# Engineering a nanobody against a Raineyella S4 domain protein

A lone tryptophan sits on a helix of the RNA-binding S4 domain-containing protein from Raineyella, offering a broad aromatic surface among polar and charged neighbours. This protein is our target, and the binder is a 117-residue nanobody.

Target sequence: MQSTSGPRTPGQDPQDTPPGAADDPISSAADEQTIKLGQFLKWANLAESGAEARELVQGGYVRVDGEVETRRGRHLHVGQQVTLAYPGEDEITVVVEDL

Starting binder: DVQLVESGGGVVQPGGSLRLSCVASGYTFRYLAFGWYRQAPGKEREKVAHIINERFPTYADSAKGRFTISRDESKNTVYLQMNSLRPEDTAAYYCRAFVYRTDRYYWGQGTLVTVSS

In silico complex, binder last:
């Protein structure tokens, strides 16, 4: 099961980008804090488990800065907005702060 | 490991107030997300409130308008202010922390709240 709307997923292409072999400029950026979308949903208590986080994200119920995101591994930065739009419930938006 | 110690429970009359405290140690406080949960005898544990910072508290329907969760980083403490208490609020109250870097939940031992006339 592979999310492929961006087909160049770094670190998992065995031919082009071996895992952990190169420094990721984003991961080495000074003073920038990030959290992955799936972790953020649990951090903000919008999901109670990794399985629930996966279902919400892959089901298209989660937006980042207004755009649907289906990758749990999407890195979030301080200031971004995460919206949960679960059917039958009011939308909730939480800003990524204090990472 | 994160350790959580709750306090502030007790016996109170209906309509009264209590403030629960949860002191966290063993990890940097700002990297913890906190919730309060409760379990009445014979019932499943249920969420009461959650907070990731002072701007984003959330509440279960049973708590809205009566309970307030807050945090004080200088004291490594999360609070649950409970007002207008009712007999159905009688339960053991538990603090929970989540550490996103290790993907782990931690629970306190709980503090008892009894609301009776």

All structures and outcomes here come from computational prediction, and real binding may differ. Residues are numbered sequentially along each chain, without an antibody numbering scheme.

The tryptophan is target W43. In the starting model it meets all three of the binder's complementarity-determining regions (CDRs): A33 in CDR1, H50 and I52 in CDR2, and F98 and Y100 in CDR3. Salt bridges to target K42, E48 and E97 surround this patch. Each round mutates the working design, meaning the best so far, and mutations carry forward only when predicted binding improves.

## Round 1: R96N

According to the prediction, the R96N variant binds the target worse than the starting design. R96, in CDR3, forms a salt bridge with target E48. Asparagine is shorter and neutral, and the variant has no reliable placement on the target, probably because that charge pair is gone.

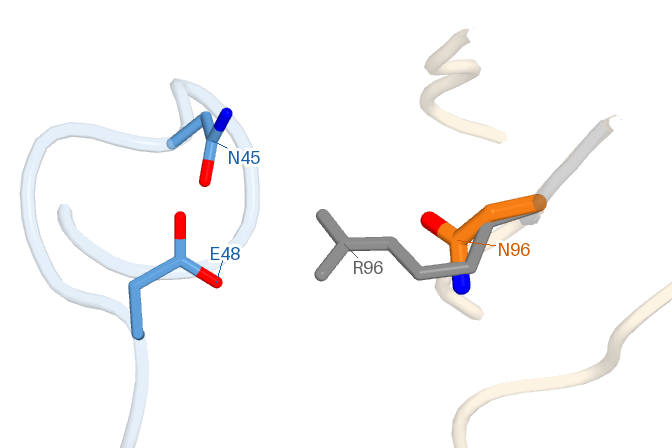
R96N overlaid on the earlier pose, with the old side chain in gray, the new one in orange, and target N45 and E48 in blue. Only one of the repeated predictions is pictured each time, with dashes for its possible hydrogen bonds; the text goes by what most predictions agree on, which may be fewer bonds.

## Round 2: H50L

H50L is thought to leave this binder less able to bind the target. In CDR2, H50 hydrogen-bonds to the backbone of target W43 and rests against target A44 and N45. With leucine, the binding mode becomes uncertain. A flat, polar ring may suit this stretch better than a branched hydrocarbon.

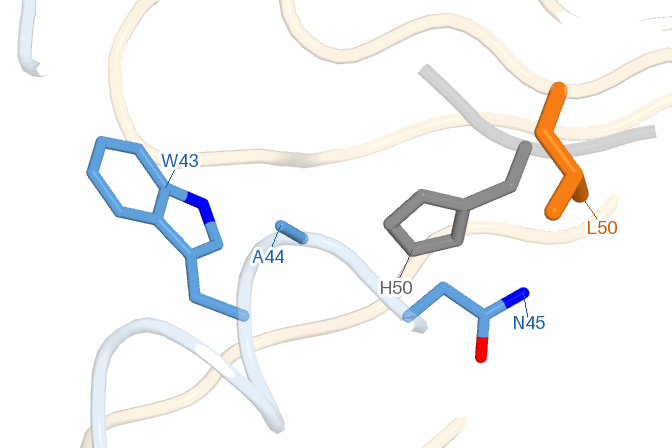
H50L beside target W43, A44 and N45.

## Round 3: Y105F

In the model, the Y105F variant looks like a worse binder than the working design. Y105, in CDR3, lies against target K42. Phenylalanine removes only the hydroxyl, yet no convincing complex emerges. The hydroxyl presumably has a polar role, which the starting contact does not reveal.

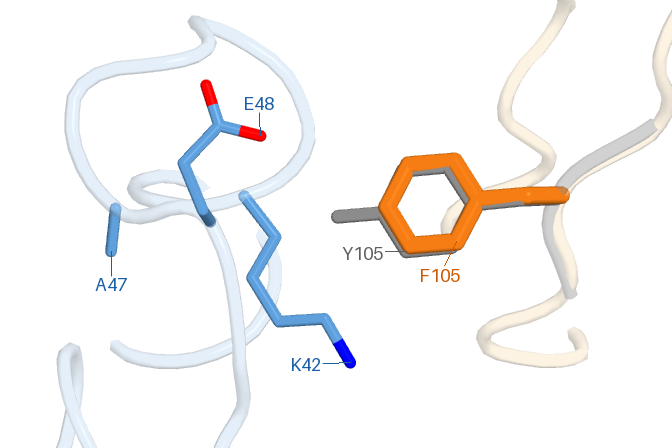
Y105F overlaid on the earlier pose, near target K42, A47 and E48.

## Round 4: L32F

L32F is a predicted gain for binding and joins the working design. Both side chains at this CDR1 position only graze target W43, so the benefit is probably indirect. The binder shifts: its R30 gains a hydrogen bond to the backbone of target L99 and its Y105 reaches target S49, while its H50 loses contact with target A44.

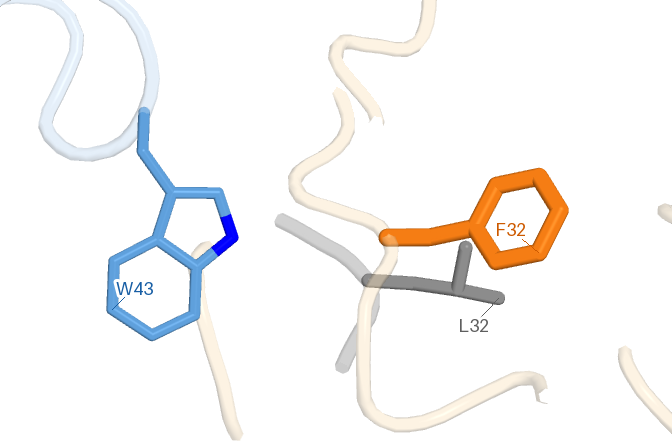
L32F beside target W43.

## Round 5: A33H

With A33H, the binder is expected to underperform the working design by a wide margin. The methyl group of A33, in CDR1, sits directly against target W43. Histidine leaves the model without a dependable pose, which suggests that there is too little room for a ring.

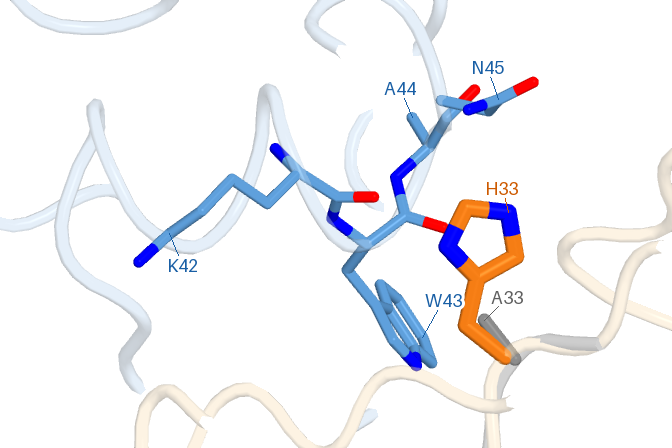
A33H overlaid on the earlier pose, near target K42, W43, A44 and N45.

## Round 6: F98Q

According to the prediction, the F98Q variant binds far worse than the working design. F98, in CDR3, presses against target K42 and W43, and an aromatic face is well suited to both the lysine's hydrocarbon stem and the indole. Flexible, polar glutamine probably cannot replace that surface, and the variant finds no clear docking position.

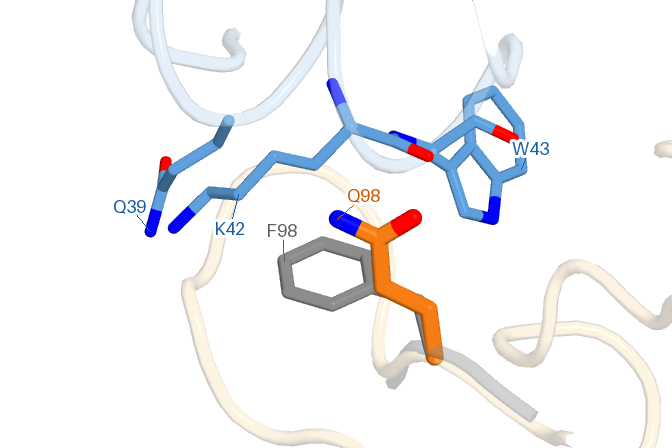
F98Q overlaid on the earlier pose, near target Q39, K42 and W43.

## Round 7: A33S

A33S is thought to leave the binder better able to bind, and it is kept. Serine preserves the packing against target W43 and adds a hydrogen bond to that residue's backbone. As the pose adjusts, binder H50 regains target A44 and binder N53 hydrogen-bonds to target D98. A hydroxyl seems small enough to add a polar contact without crowding.

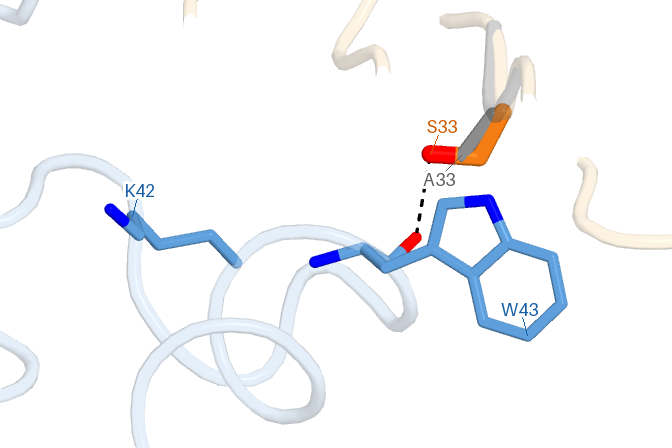
A33S near target K42 and W43, with the old binder overlaid on the new pose.

## Round 8: D103L

The modelled D103L variant looks like a much worse binder than the working design. D103, in CDR3, touches target Q39 and forms a salt bridge with target K42. With leucine, the complex is no longer predicted with confidence. The likely cost is replacing the lysine's charged partner with a nonpolar group.

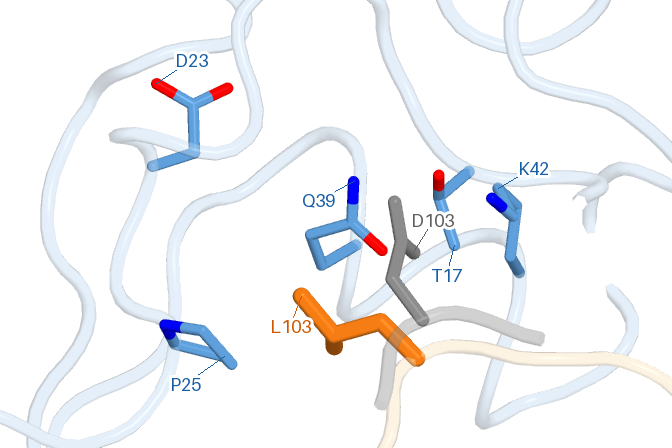
D103L with target residues including Q39 and K42.

## Round 9: S33T/N53V

S33T/N53V is a large predicted loss for binding. In CDR1, T33 keeps serine's contacts with target W43 and adds a hydrogen bond to target N45. In CDR2, V53 gives up the hydrogen bond to target D98 and leans on target W43.

The binder moves, gaining a bond from its I51 backbone to target N45. However, its Y37 leaves target E48, and its K47 and H50 lose their hydrogen bonds to target N45 and W43, respectively. These losses may outweigh the gains, though neither mutation can be blamed alone.

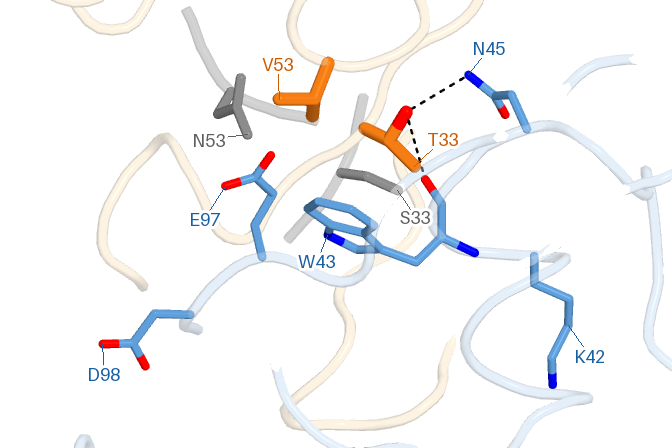
S33T/N53V with target K42, W43, N45, E97 and D98.

## Round 10: S33Y

With S33Y, the binder is expected to fall far short of the working design. Serine fits against target W43 and bonds to its backbone, whereas tyrosine yields no trustworthy pose. Both carry a hydroxyl, but tyrosine holds it beyond a bulky ring. As with histidine, crowding is the likely cause.

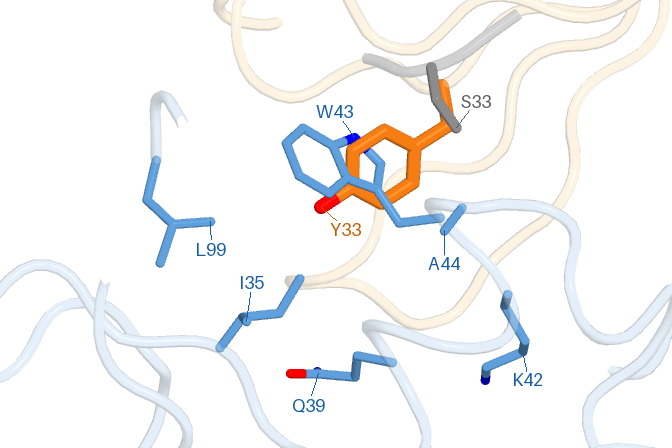
S33Y overlaid on the earlier pose, near target residues including K42, W43 and A44.

## Round 11: R101K

According to the prediction, the R101K variant binds better than the working design, which it replaces. R101, in CDR3, has no consistent partner, while lysine hydrogen-bonds to target Q33. Its compact charged tip may fit this loop more readily. The accompanying shift costs binder H50 its bond to the target W43 backbone, so that bond appears dispensable here.

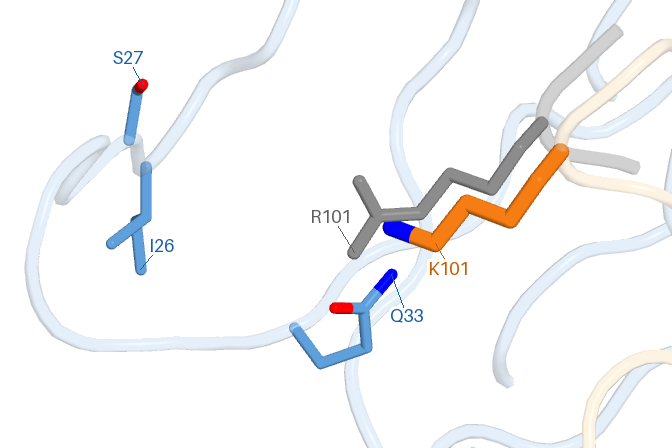
R101K with target I26, S27 and Q33.

## Round 12: S33N/I52L

S33N/I52L is thought to leave the binder much less able to bind. Binder N33 retains serine's contacts with target W43, but position 52 in CDR2 moves from target W43 and A44 to target L46 and V94.

In the shifted pose, the backbones of binder F34 and I51 bond to target N45, and binder K47 trades its bond to that residue for packing against target E48. Binder R30 loses its bond to target L99, and binder H50 leaves target A44. The larger residue at 33 may push the binder out of register, but the pair does not isolate this effect.

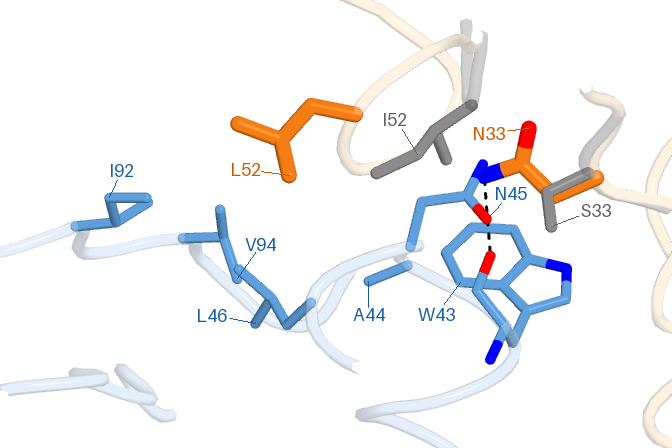
S33N/I52L near target residues including W43, L46 and V94, with the old binder overlaid on the new pose.

## Round 13: R30K

In the model, R30K looks neither better nor worse than the working design, so arginine stays. Either residue at this CDR1 position hydrogen-bonds to the backbone of target L99, which may explain the tie. A contact gained between binder F56 and target E97 brings no evident benefit.

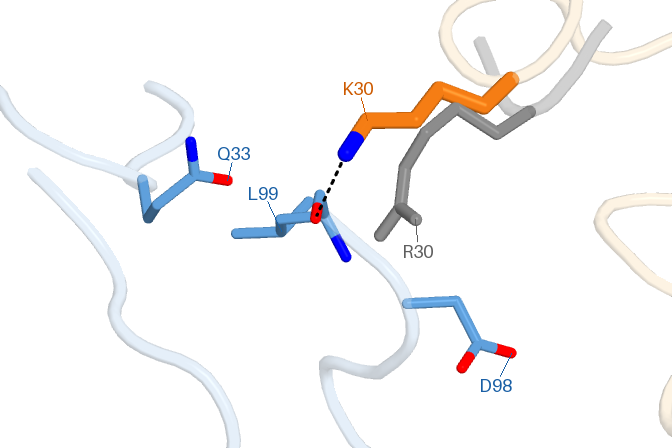
R30K with target Q33, D98 and L99.

## Round 14: N53T

N53T is a computed loss for binding. Binder N53 hydrogen-bonds to target D98, which threonine scarcely reaches. The pose shifts and binder F56 settles against target E97, without making up the difference. Asparagine probably helps by holding its donor group farther from the backbone.

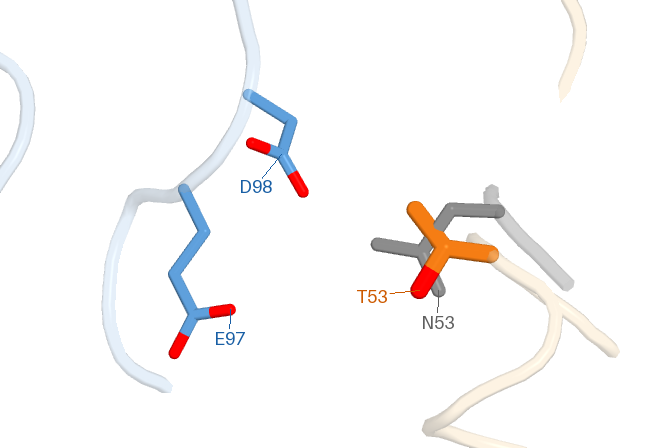
N53T beside target E97 and D98.

## Round 15: I52L/F56N

With I52L/F56N, the binder is expected to outperform the working design, and both CDR2 mutations are kept. This time L52 stays against target W43 and A44. F56 only brushes target E97, and N56 is similarly loose beside target V94 and E97.

Elsewhere, binder R30 gains packing against target L99, and binder H50 recovers its bond to the target W43 backbone. Leucine may fit better, or a polar residue may suit the rim, but the two contributions cannot be separated.

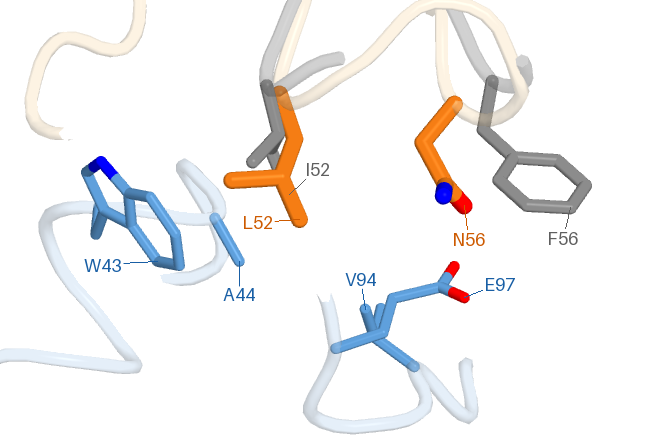
I52L/F56N with target W43, A44, V94 and E97.

## Round 16: F98Y

According to the prediction, the F98Y variant binds about as well as the working design, and F98 stays. Tyrosine keeps the contacts with target K42 and W43 and, in a shifted pose, also touches target Q39. Set beside F98Q, this suggests that the aromatic ring is what matters.

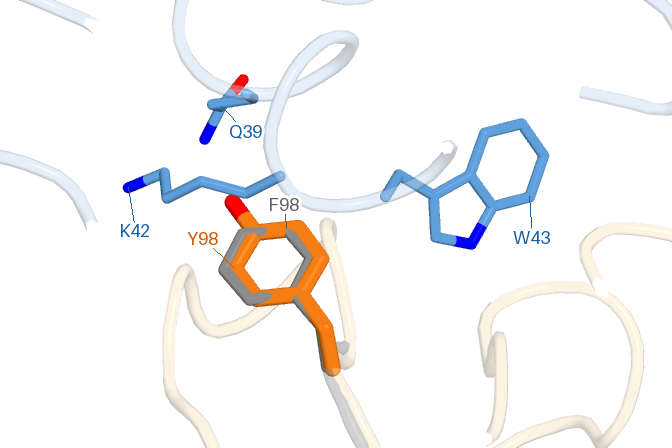
F98Y with target Q39, K42 and W43.

## Round 17: R55A

R55A is thought to leave the binder about as able to bind as before, and it is not adopted. R55, in CDR2, forms salt bridges with target E97 and D98, while alanine makes no lasting contact. Charge pairs on an exposed loop can be worth little because water competes for both partners, and that may apply here.

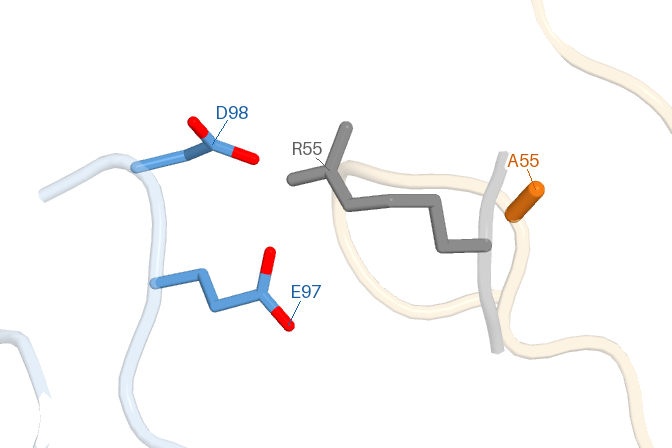
R55A beside target E97 and D98.

## Round 18: L52I/Y105D

The modelled L52I/Y105D variant looks like a far worse binder than the working design. Binder I52 keeps leucine's contacts with target W43 and A44. Binder Y105 by now lies against target K42 and S49 and hydrogen-bonds to the backbone of target E48 and S49, and aspartate loses all of this.

Binder Y37 gains a bond to target N45, but binder K47 loses its salt bridge to target E48 and binder R30 its packing on target L99. Y105D is the likelier cause, although the reversion at 52 may contribute.

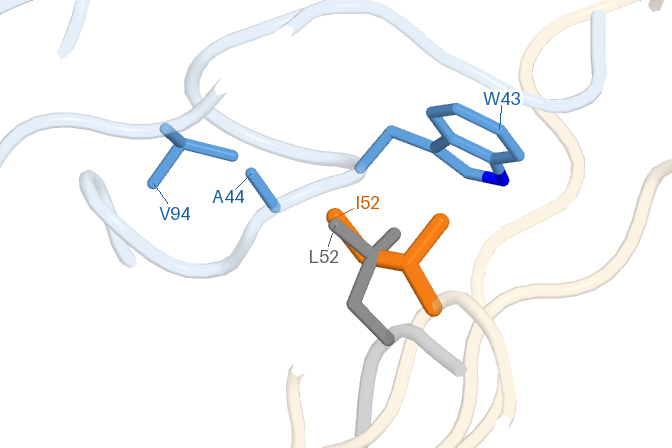
L52I with target W43, A44 and V94.

## Round 19: Y100L/Y105D

Y100L/Y105D is a large predicted loss for binding. In CDR3, L100 still covers target I35 and W43, but loses the contact with target L99 and the backbone hydrogen bond to target Q39. Binder D105 again has no stable partner.

Binder Y31 picks up target L99, while binder H50 loses its bond to target W43 and binder R55 its bridge to target D98. Two large losses now share Y105D, perhaps because a short acid is unwelcome near target E48, but neither round tests it alone.

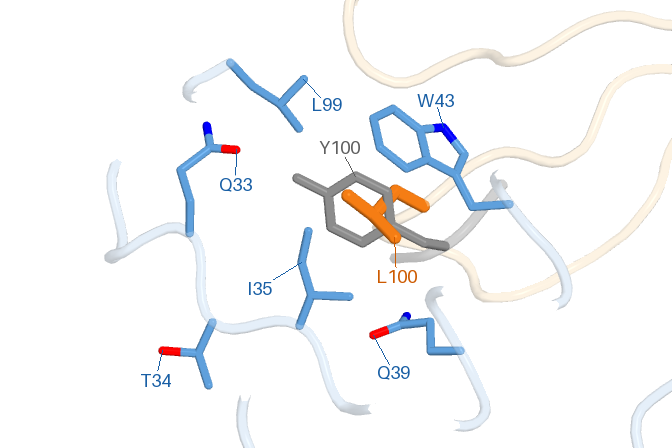
Y100L with target residues including I35, Q39, W43 and L99.

## The final design

The best design is the one from round 15, which carries L32F/A33S/I52L/F56N/R101K. It is predicted to bind far better than the starting binder, and its interface is modelled with confidence.

Final binder: DVQLVESGGGVVQPGGSLRLSCVASGYTFRYFSFGWYRQAPGKEREKVAHILNERNPTYADSAKGRFTISRDESKNTVYLQMNSLRPEDTAAYYCRAFVYKTDRYYWGQGTLVTVSS

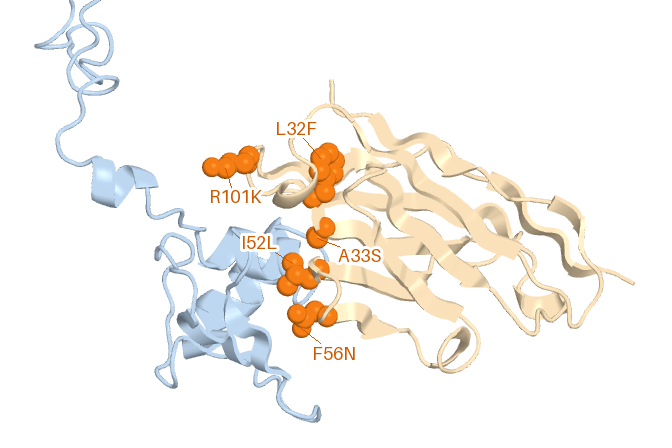
The final complex, with the target in pale blue, the binder in pale orange and the side chains that differ from the start as orange spheres.

## What this target wants from a binder

The predictions favor a close fit around target W43. On the binder, this means a small residue at 33, preferably serine, histidine at 50, an aliphatic side chain at 52 and an aromatic ring at 98. Binder Y100 extends the patch to target I35 and L99, although its contribution is not isolated, and binder F32 seems to help indirectly.

Around this core, the favored binder has R96 paired with target E48, D103 paired with target K42, and Y105 supplying both packing and hydrogen bonds. Farther out, binder N53 and K101 provide hydrogen bonds to target D98 and Q33. Other parts of the binder's rim are more forgiving: position 30 accepts lysine, and position 55 can give up its salt bridges.

The predictions argue against rings at binder position 33, and call for caution even with threonine or asparagine there. They also disfavor leucine at 50, threonine at 53, glutamine at 98, removal of the charges at 96 and 103, and replacement of Y105.